The starting design was a 94-residue minibinder that laid its second, third and fourth helices against the Coenzyme Q-binding protein COQ10 START domain-containing protein from Pseudonocardiaceae.

Target sequence: MTGARYRFRSSWLLPGTVPERVFDVVTDLAGYPKWWSDVRAVRRVDDDTAELVCRSRLPFRIVVRMHRDHQDERTGLMRVRLSGDLDGTLAGAVRAAGAGTLLEITQDVQARKELLRRFDTVARPLFRANHALMMRRGHRGLSAYLA

Starting binder: RRRRLSRRQRRLAEYFLRNPEELARQFRRLIRYILGDDDDDDNGRDIDDDDDAEEQYNDILAAFARNPRQAAEFLAWYMGALRGDDDDDDDDRR

Predicted complex (target, then binder):
Amino acid sequence: MTGARYRFRSSWLLPGTVPERVFDVVTDLAGYPKWWSDVRAVRRVDDDTAELVCRSRLPFRIVVRMHRDHQDERTGLMRVRLSGDLDGTLAGAVRAAGAGTLLEITQDVQARKELLRRFDTVARPLFRANHALMMRRGHRGLSAYLA
Amino acid sequence: RRRRLSRRQRRLAEYFLRNPEELARQFRRLIRYILGDDDDDDNGRDIDDDDDAEEQYNDILAAFARNPRQAAEFLAWYMGALRGDDDDDDDDRR
């Protein structure tokens, strides 16, 4: 493997909001810094592509380009292709869950930071822990933004 | 962009390998930082998530035990990277 590969799954319960609103917010890539503190900056490349700069507790920034690959409001399914410091896919699915919405997120990525490959034994669980914390902040930030 | 340990970082890694108690202390400090034991950014970290944090902590300790040399080198790299990001009073350049 030329890069460290990671697979993540997250389930975000968003009470008191409808799937259509969650779908609209999470598919608006330029809006991410409004609710996700780890997303430091977003630069629009074109209608389907944005470059995100993400904060990391590891001493490097994570810069990814997100390209919209699939987005279907009727099914609540979305997928972006990632390139840059992370290569791979990020997929989301929204569905009703009681009085709220469940957002399922899957990520299948290869980390391109050389240091994550060089220190693969110790950096891997550290990167996983950093990612989990970032996702927790995203869940809480989105919940607050939608409230 | 390719990253190699600097001469200073290599000396620090060798220091850690000769001083395993200090290596363990500093590596645990890094673990706690990564897990969000920081009041500013994770004010919402609650007790219900402690099981996940404990599992992550144990996973990282297991990785440390499997490869202490890599842990020492990573820690030395980490400390050197933070020094370069936050503090430019380094006068070692020759």
């Amino acid at each position: 493997m030329t890069g460290a590969r990671y697979r993540f799954r997250s389930s975000w319960l968003l009470p008191g909001t409808v799937p259509e609103r969650v779908f609209d917010v999470v598919t608006d890539l330029a809006g991410y810094p409004k609710w996700w503190s780890d997303v430091r900056a977003v630069r629009r490349v074109d209608d389907d592509t944005a470059e995100l700069v993400c904060r990391s507790r590891l001493p490097f920034r994570i810069v990814v380009r997100m390209h919209r690959d699939h987005q279907d409001e009727r099914t609540g399914l979305m997928r972006v292709r990632l390139s840059g410091d992370l290569d791979g896919t990020l997929a989301g699915a929204v569905r009703a869950a009681g009085a709220g919405t469940l957002l399922e997120i899957t990520q299948d990525v290869q980390a391109r930071k050389e240091l994550l490959r060089r220190f693969d034994t110790v950096a891997r669980p550290l990167f996983r822990a950093n990612h989990a914390l970032m996702m927790r902040r995203g869940h809480r930030g989105l919940s607050a933004y939608l409230a | 962009r390719r990253r190699r340990l600097s001469r200073r970082q290599r000396r620090l890694a060798e220091y850690f390998l000769r001083n395993p108690e200090e290596l363990a202390r500093q590596f645990r400090r890094l673990i706690r930082y990564i897990l969000g034991d920081d009041d500013d950014d994770d004010n919402g970290r609650d007790i219900d998530d402690d099981d996940d944090a404990e599992e992550q902590y144990n996973d990282i300790l297991a990785a440390f035990a499997r490869n202490p040399r890599q842990a020492a080198e990573f820690l030395a790299w980490y400390m050197g990277a933070l020094r370069g990001d936050d503090d430019d009073d380094d006068d070692d350049r020759r």

Every structure and change in binding described here was computed, not measured.

Binder I34, I60, F74 and W77 covered a largely hydrophobic surface formed by the target's L58–F60 loop and its L115, F119, V122, P125, L126 and A129. Binder Q70 hydrogen-bonded to target D120 and the neighbouring backbone. At the edge, binder D41, D46 and D49 paired with target R57, R140 and R136, respectively.

## Step 1: position 71

The first swap was A to G at position 71, where the helix 4 alanine grazed target V122. Given this swap, the binder was predicted to bind about as before, so the starting design stayed. Glycine still grazed V122, suggesting that the methyl group had contributed little.

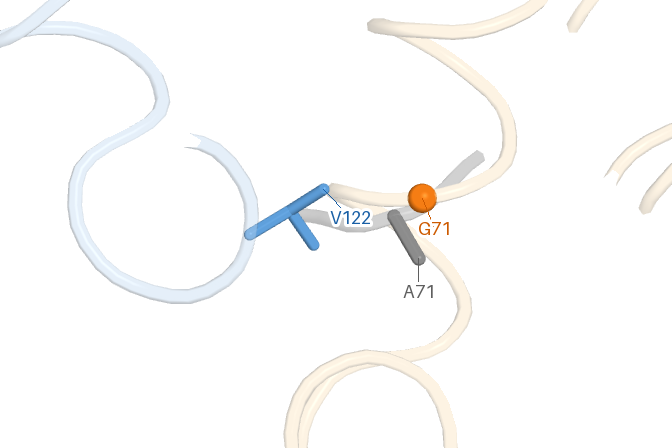
A to G at position 71 beside target V122, with the old side chain gray, the new residue orange and the target blue. Only one of the repeated predictions is pictured each time, with dashes for its possible hydrogen bonds; the description keeps to bonds found in a majority of the models.

## Step 2: position 74

F to D at position 74 replaced a helix 4 ring resting against target F119, V122 and L126. This was predicted to hinder binding severely, and the variant could not be placed reliably on the target. The likely cause was the cost of burying a carboxylate among hydrophobic side chains, on top of losing the ring.

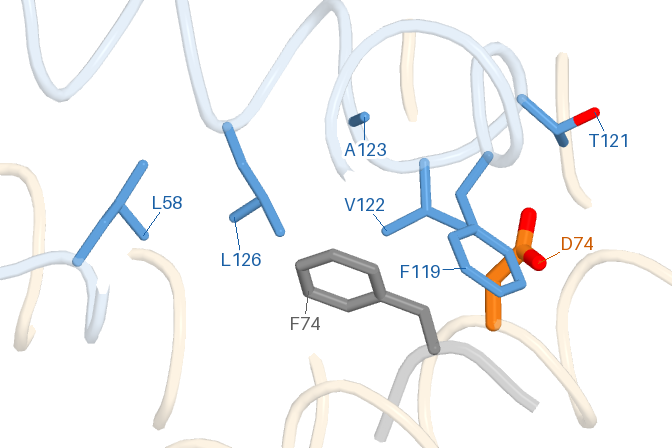
F to D at position 74, with target residues including F119, V122 and L126.

## Step 3: positions 3, 60 and 70

This step combined R to V at position 3, I to E at position 60 and Q to S at position 70. R3, in the N-terminal loop, had made a backbone hydrogen bond to target R118, and I60, in helix 3, had covered target P125 and L126. Q70, in helix 4, had nestled against target F119–V122. Predicted binding dropped.

In a shifted pose, V3 kept the hydrogen bond and touched target E114 and L115, E60 traded target L126 for a salt bridge to R128, and S70 only skimmed the surface. Losing the glutamine's hydrogen bonds plausibly hurt, though no swap was isolated.

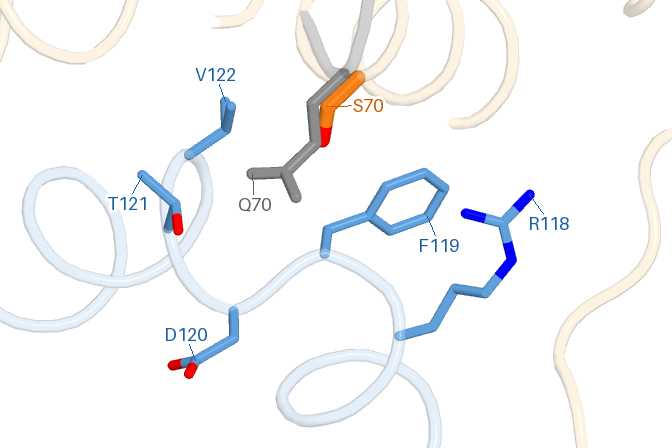
Q to S at position 70, with target R118 through V122.

## Step 4: positions 3, 42 and 70

Next came R to W at position 3, D to N at position 42 and Q to Y at position 70. R3 and Q70 had hydrogen-bonded along target R118–V122, while loop residue D42 had no lasting contact. Against the starting design, the predicted outcome was a large loss. No reliable pose emerged to explain it, although tyrosine may have fitted poorly where glutamine met the target backbone.

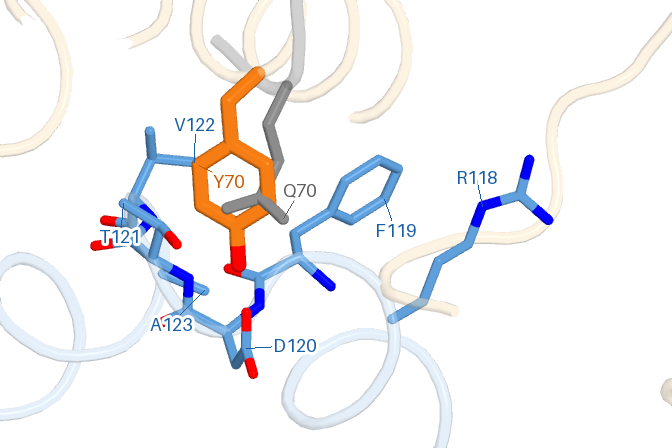
Q to Y at position 70, with the variant laid onto the earlier pose beside target R118 through A123.

## Step 5: positions 44, 45 and 81

The swaps were G to A at position 44, R to K at position 45 and A to I at position 81. Loop residue G44 had brushed target R140, R45 had sat near the like-charged target R136, and A81 in helix 4 had touched target P59. With these swaps, the binder was expected to bind worse.

Both loop positions lost contact, while I81 still met target P59. Relieving a charge repulsion should have helped, so the contacts left the result unexplained.

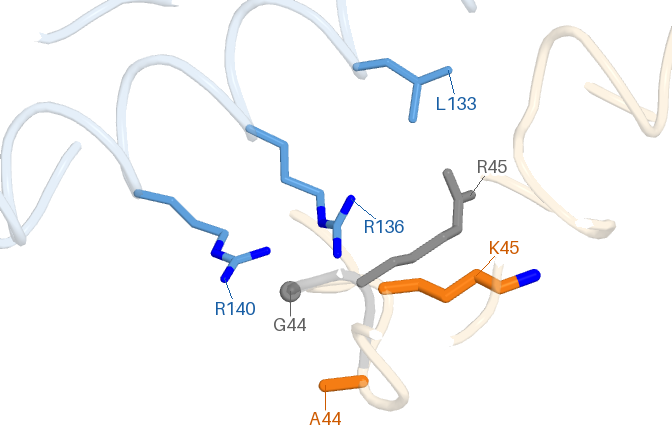
G to A at position 44 and R to K at position 45, with target L133, R136 and R140.

## Step 6: position 30

L to M at position 30 altered a helix 2 residue that just reached target L126. The swap was predicted to help binding, and this became the best design so far. Methionine touched L126 just as lightly, and binder R3 lost its hydrogen bond to target R118. A more flexible side chain may have settled better, but the contacts gave no clear explanation.

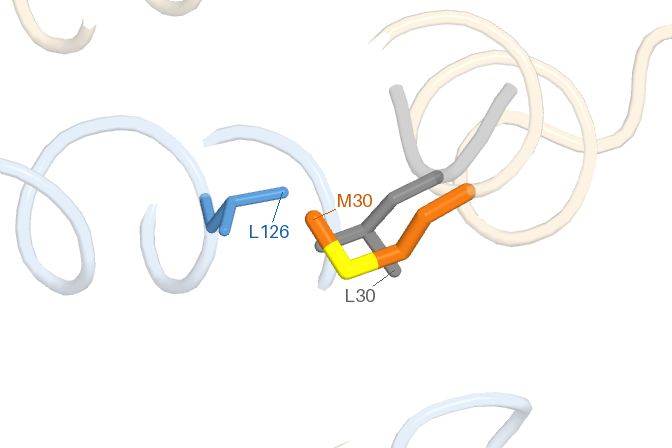
L to M at position 30, beside target L126.

## Step 7: positions 3, 38 and 56

Onto the M30 design went R to F at position 3, D to P at position 38 and Q to Y at position 56. R3 had been grazing target R118, loop residue D38 had brushed target R57, and Q56 in helix 3 had rested on target A129. Predicted binding rose, and all three swaps were carried forward.

F3 lay against target E114, L115, R118 and F119, with a backbone hydrogen bond to E114. Y56 spanned target A129 and A132, P38 made no lasting contact, and binder W77 let go of target F119. The two new rings probably buried more nonpolar surface, but the credit belonged to the set.

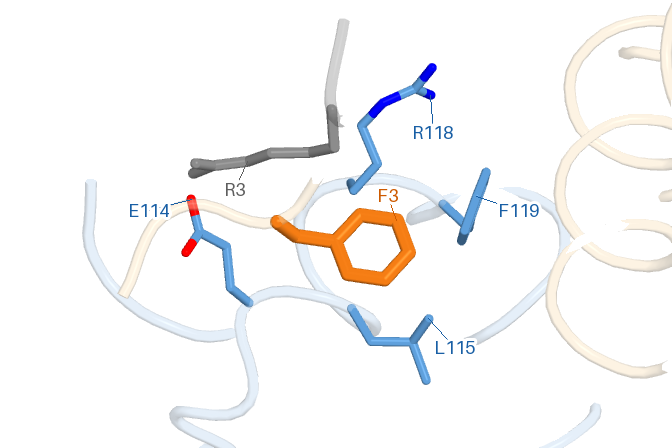
R to F at position 3, with the old binder laid onto the new pose beside target E114, L115, R118 and F119.

## Step 8: position 73

E to Q at position 73 neutralized a helix 4 residue that formed a salt bridge with target R118 and leaned on F119. Against the best design so far, the predicted outcome was a wash, and E73 stayed. Glutamine lost the bridge but kept the F119 contact. The ion pair was perhaps worth little because water competed for both charges.

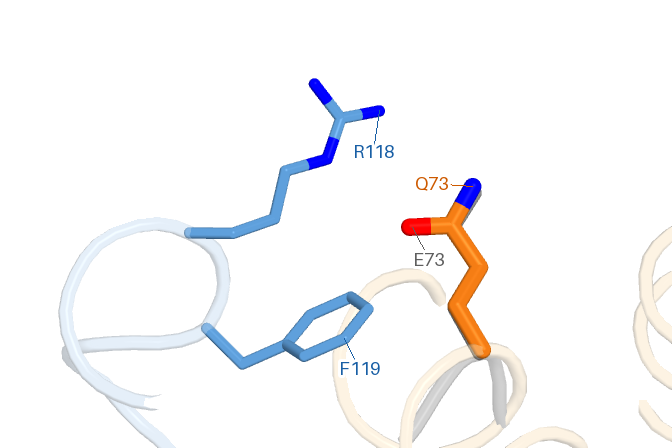
E to Q at position 73, with target R118 and F119.

## Step 9: position 47

I to E at position 47 replaced a loop residue that touched target L133. The resulting binder was expected to bind much the same and was not kept. Glutamate made no lasting contact, suggesting that this peripheral hydrophobic contact was dispensable.

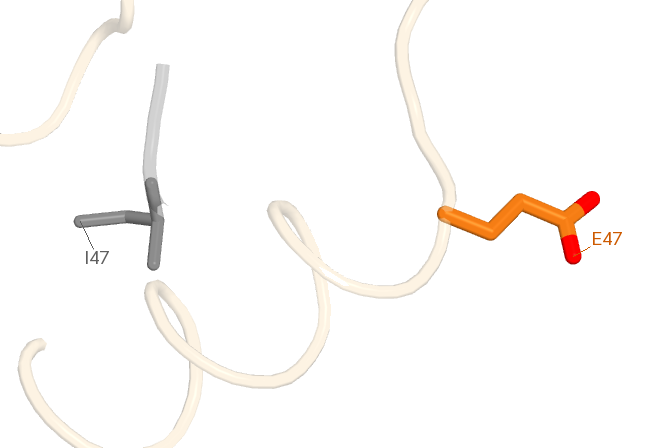
I to E at position 47, with the old binder laid onto the new pose and no target residue near enough to draw.

## Step 10: position 12

L to Q at position 12 changed a helix 1 residue with no regular partner on the target. The swap was computed to be roughly binding-neutral, and L12 stayed. Glutamine also remained off the interface, presumably why it mattered so little.

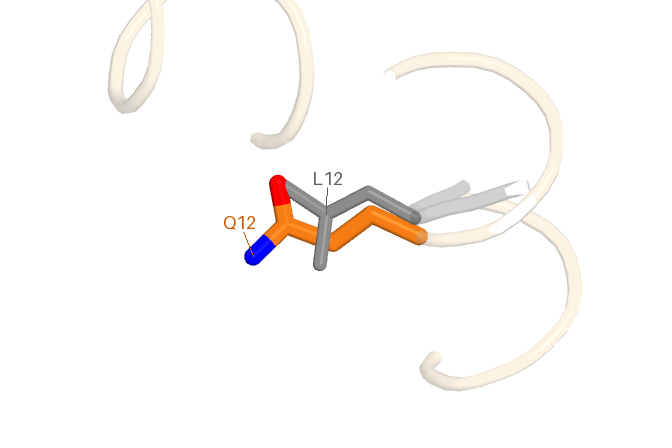
L to Q at position 12, with no target residue within drawing range.

## Step 11: positions 3, 34 and 74

This step made F to Y at position 3, I to K at position 34 and F to W at position 74. F3 had covered the target's E114–F119 patch, I34 in helix 2 now rested on target L58, and F74 lay over target F119, V122 and L126. Predicted binding fell sharply.

The pose moved, and Y3 lost target R118, F119 and the hydrogen bond. K34 met target R57, which binder Y33 released, while W74 kept the old ring's partners. A charge at a hydrophobic site and a poorly seated Y3 were both plausible causes.

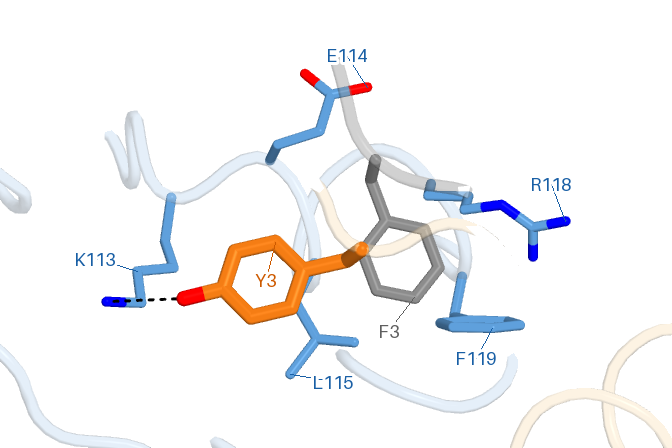
F to Y at position 3, with target K113, E114, L115, R118 and F119.

## Step 12: position 35

L to G at position 35 removed a helix 2 side chain that lightly touched target A129 and L133. The modelled outcome, relative to the best design so far, was a loss. Glycine grazed only L133, while binder F74 gained target L115. With so little contact lost, the cost may have come from glycine loosening the helix.

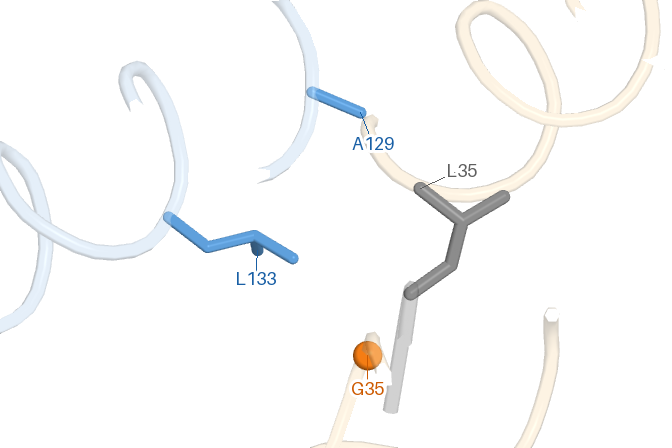
L to G at position 35, with target A129 and L133.

## Step 13: position 53

A to Y at position 53 enlarged a helix 3 residue that stood clear of the target. Given the tyrosine, the binder was predicted to bind no differently, so A53 stayed. The ring found no lasting partner either, and apparently had no target surface to bury.

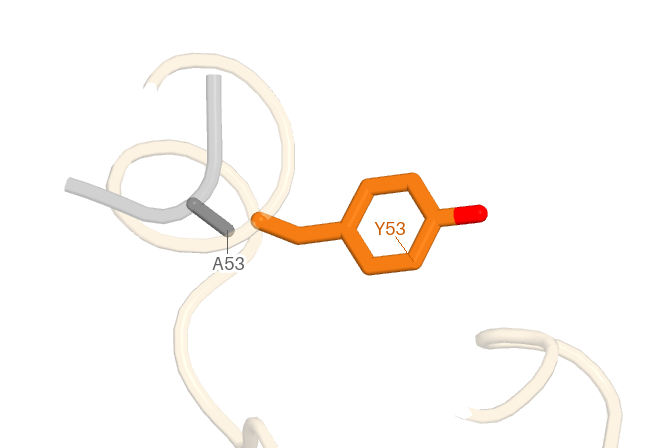
A to Y at position 53, with no target residue close enough to show.

## Step 14: positions 34, 48 and 77

The swaps were I to L at position 34, D to R at position 48 and W to D at position 77. I34 had touched target L58, loop residue D48 had been free, and W77 in helix 4 had bridged target P59, F60 and L115. Together they were predicted to hinder binding greatly.

L34 reached target R57, L58 and L126, and R48 stayed free. D77 kept only target L115, and binder F27 lost target V122. Exchanging a broad indole for a charge on hydrophobic surface seemed the likeliest cause, though it was not tested alone.

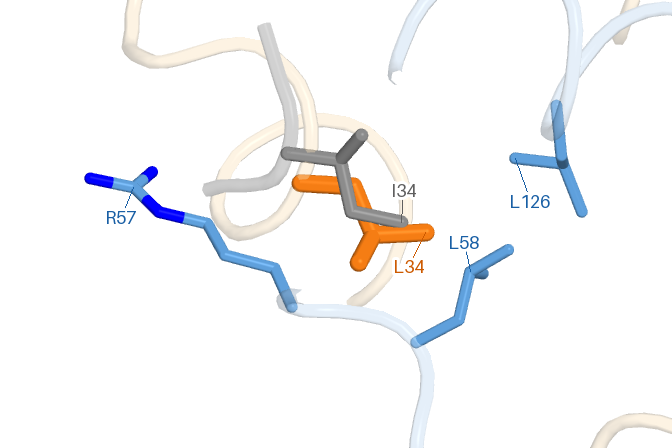
I to L at position 34, with target R57, L58 and L126.

## Step 15: positions 34, 56 and 60

Here I to Y at position 34 came with Y to A at position 56 and I to M at position 60. I34 had met target L58, Y56 target A129 and A132, and I60 target P125 and L126. Computed binding dropped steeply.

The binder shifted. Y34 touched target R57, L58 and L126, A56 met target P125, R128 and A129, and M60 kept the isoleucine's partners. Binder E55 gained a salt bridge to target R128. Redistributing bulk may have forced a poorer fit despite the added contacts.

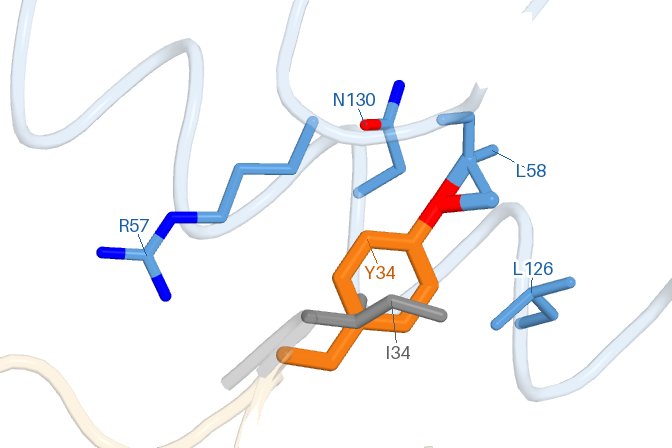
I to Y at position 34, with target R57, L58, L126 and N130.

## Step 16: positions 1, 74 and 82

This step brought R to F at position 1, F to I at position 74 and L to V at position 82. Terminal R1 had grazed target E114, F74 had covered target F119, V122 and L126, and L82 in helix 4 had brushed target P59. Compared with the best design so far, the prediction was a loss.

F1 found no lasting partner, and V82 settled against target P59. I74 exchanged target L126 for A123, while binder Q70 and E73 lost their polar links to target D120 and R118. The shorter, branched side chain probably filled the ring's site less well, though the other swaps may have contributed.

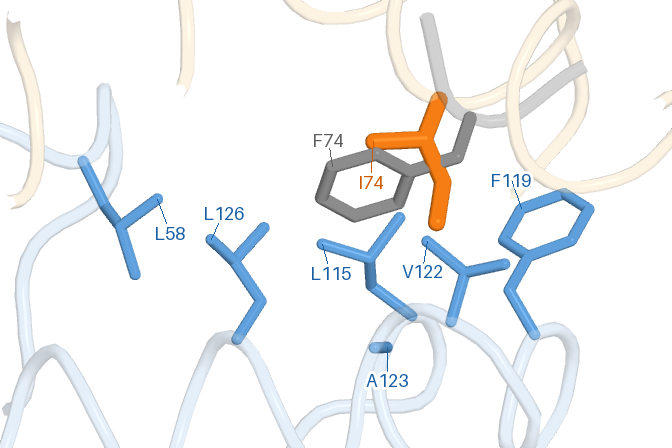
F to I at position 74, with target residues including F119, V122, A123 and L126.

## Step 17: positions 3, 30 and 70

The swaps were F to W at position 3, M to I at position 30 and Q to V at position 70. F3 had covered the target's E114–F119 patch, M30 had grazed target L126, and Q70 had hydrogen-bonded to target D120, T121 and V122. So changed, the binder was expected to bind far worse.

W3 kept the packing but not the hydrogen bond, and I30 lost contact. V70 still touched target F119 and V122, but it and binder A63 and N67 all came off target T121. Valine's inability to replace the amide's hydrogen bonds was a likely contributor.

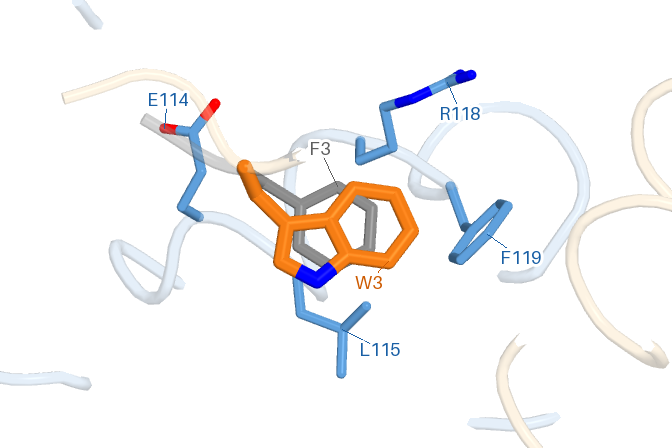
F to W at position 3, with target E114, L115, R118 and F119.

## The final design and what the target favored

The best design overall came from step 7 and was predicted to bind better than the start, with a confidently modelled interface. It carried R to F at position 3, L to M at position 30, D to P at position 38 and Q to Y at position 56.

Final binder: RRFRLSRRQRRLAEYFLRNPEELARQFRRMIRYILGDPDDDDNGRDIDDDDDAEEYYNDILAAFARNPRQAAEFLAWYMGALRGDDDDDDDDRR

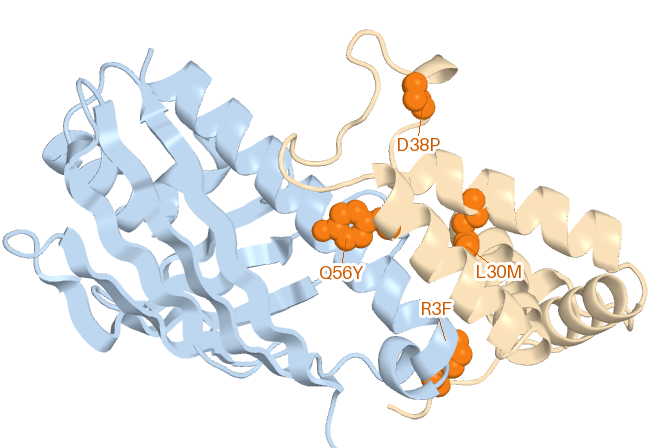
The final complex, with the target pale blue, the binder pale orange and side chains that differ from the start as orange spheres.

The predictions favored hydrophobic cover across the middle of the site: binder F74 over target F119, V122 and L126, W77 over target P59, F60 and L115, and isoleucines at 34 and 60 against target L58 and P125–L126. They also favored glutamine at 70, whose amide could hydrogen-bond along target D120–V122. Of these positions, only 74 was tested alone.

Around that core, the predictions preferred methionine at binder position 30, for unclear reasons, and F3, P38 and Y56 as a set, with the rings covering the target near L115 and A132. Binder D46 and D49 paired with target R140 and R136 but were never varied, while the E73 salt bridge and the I47 contact appeared dispensable.

The predictions disfavored glycine at binder position 35 and every design that put a charge at 34, 60, 74 or 77 or replaced Q70. Designs with rings larger than phenylalanine at 3 or 74 also fared poorly, though always alongside other swaps.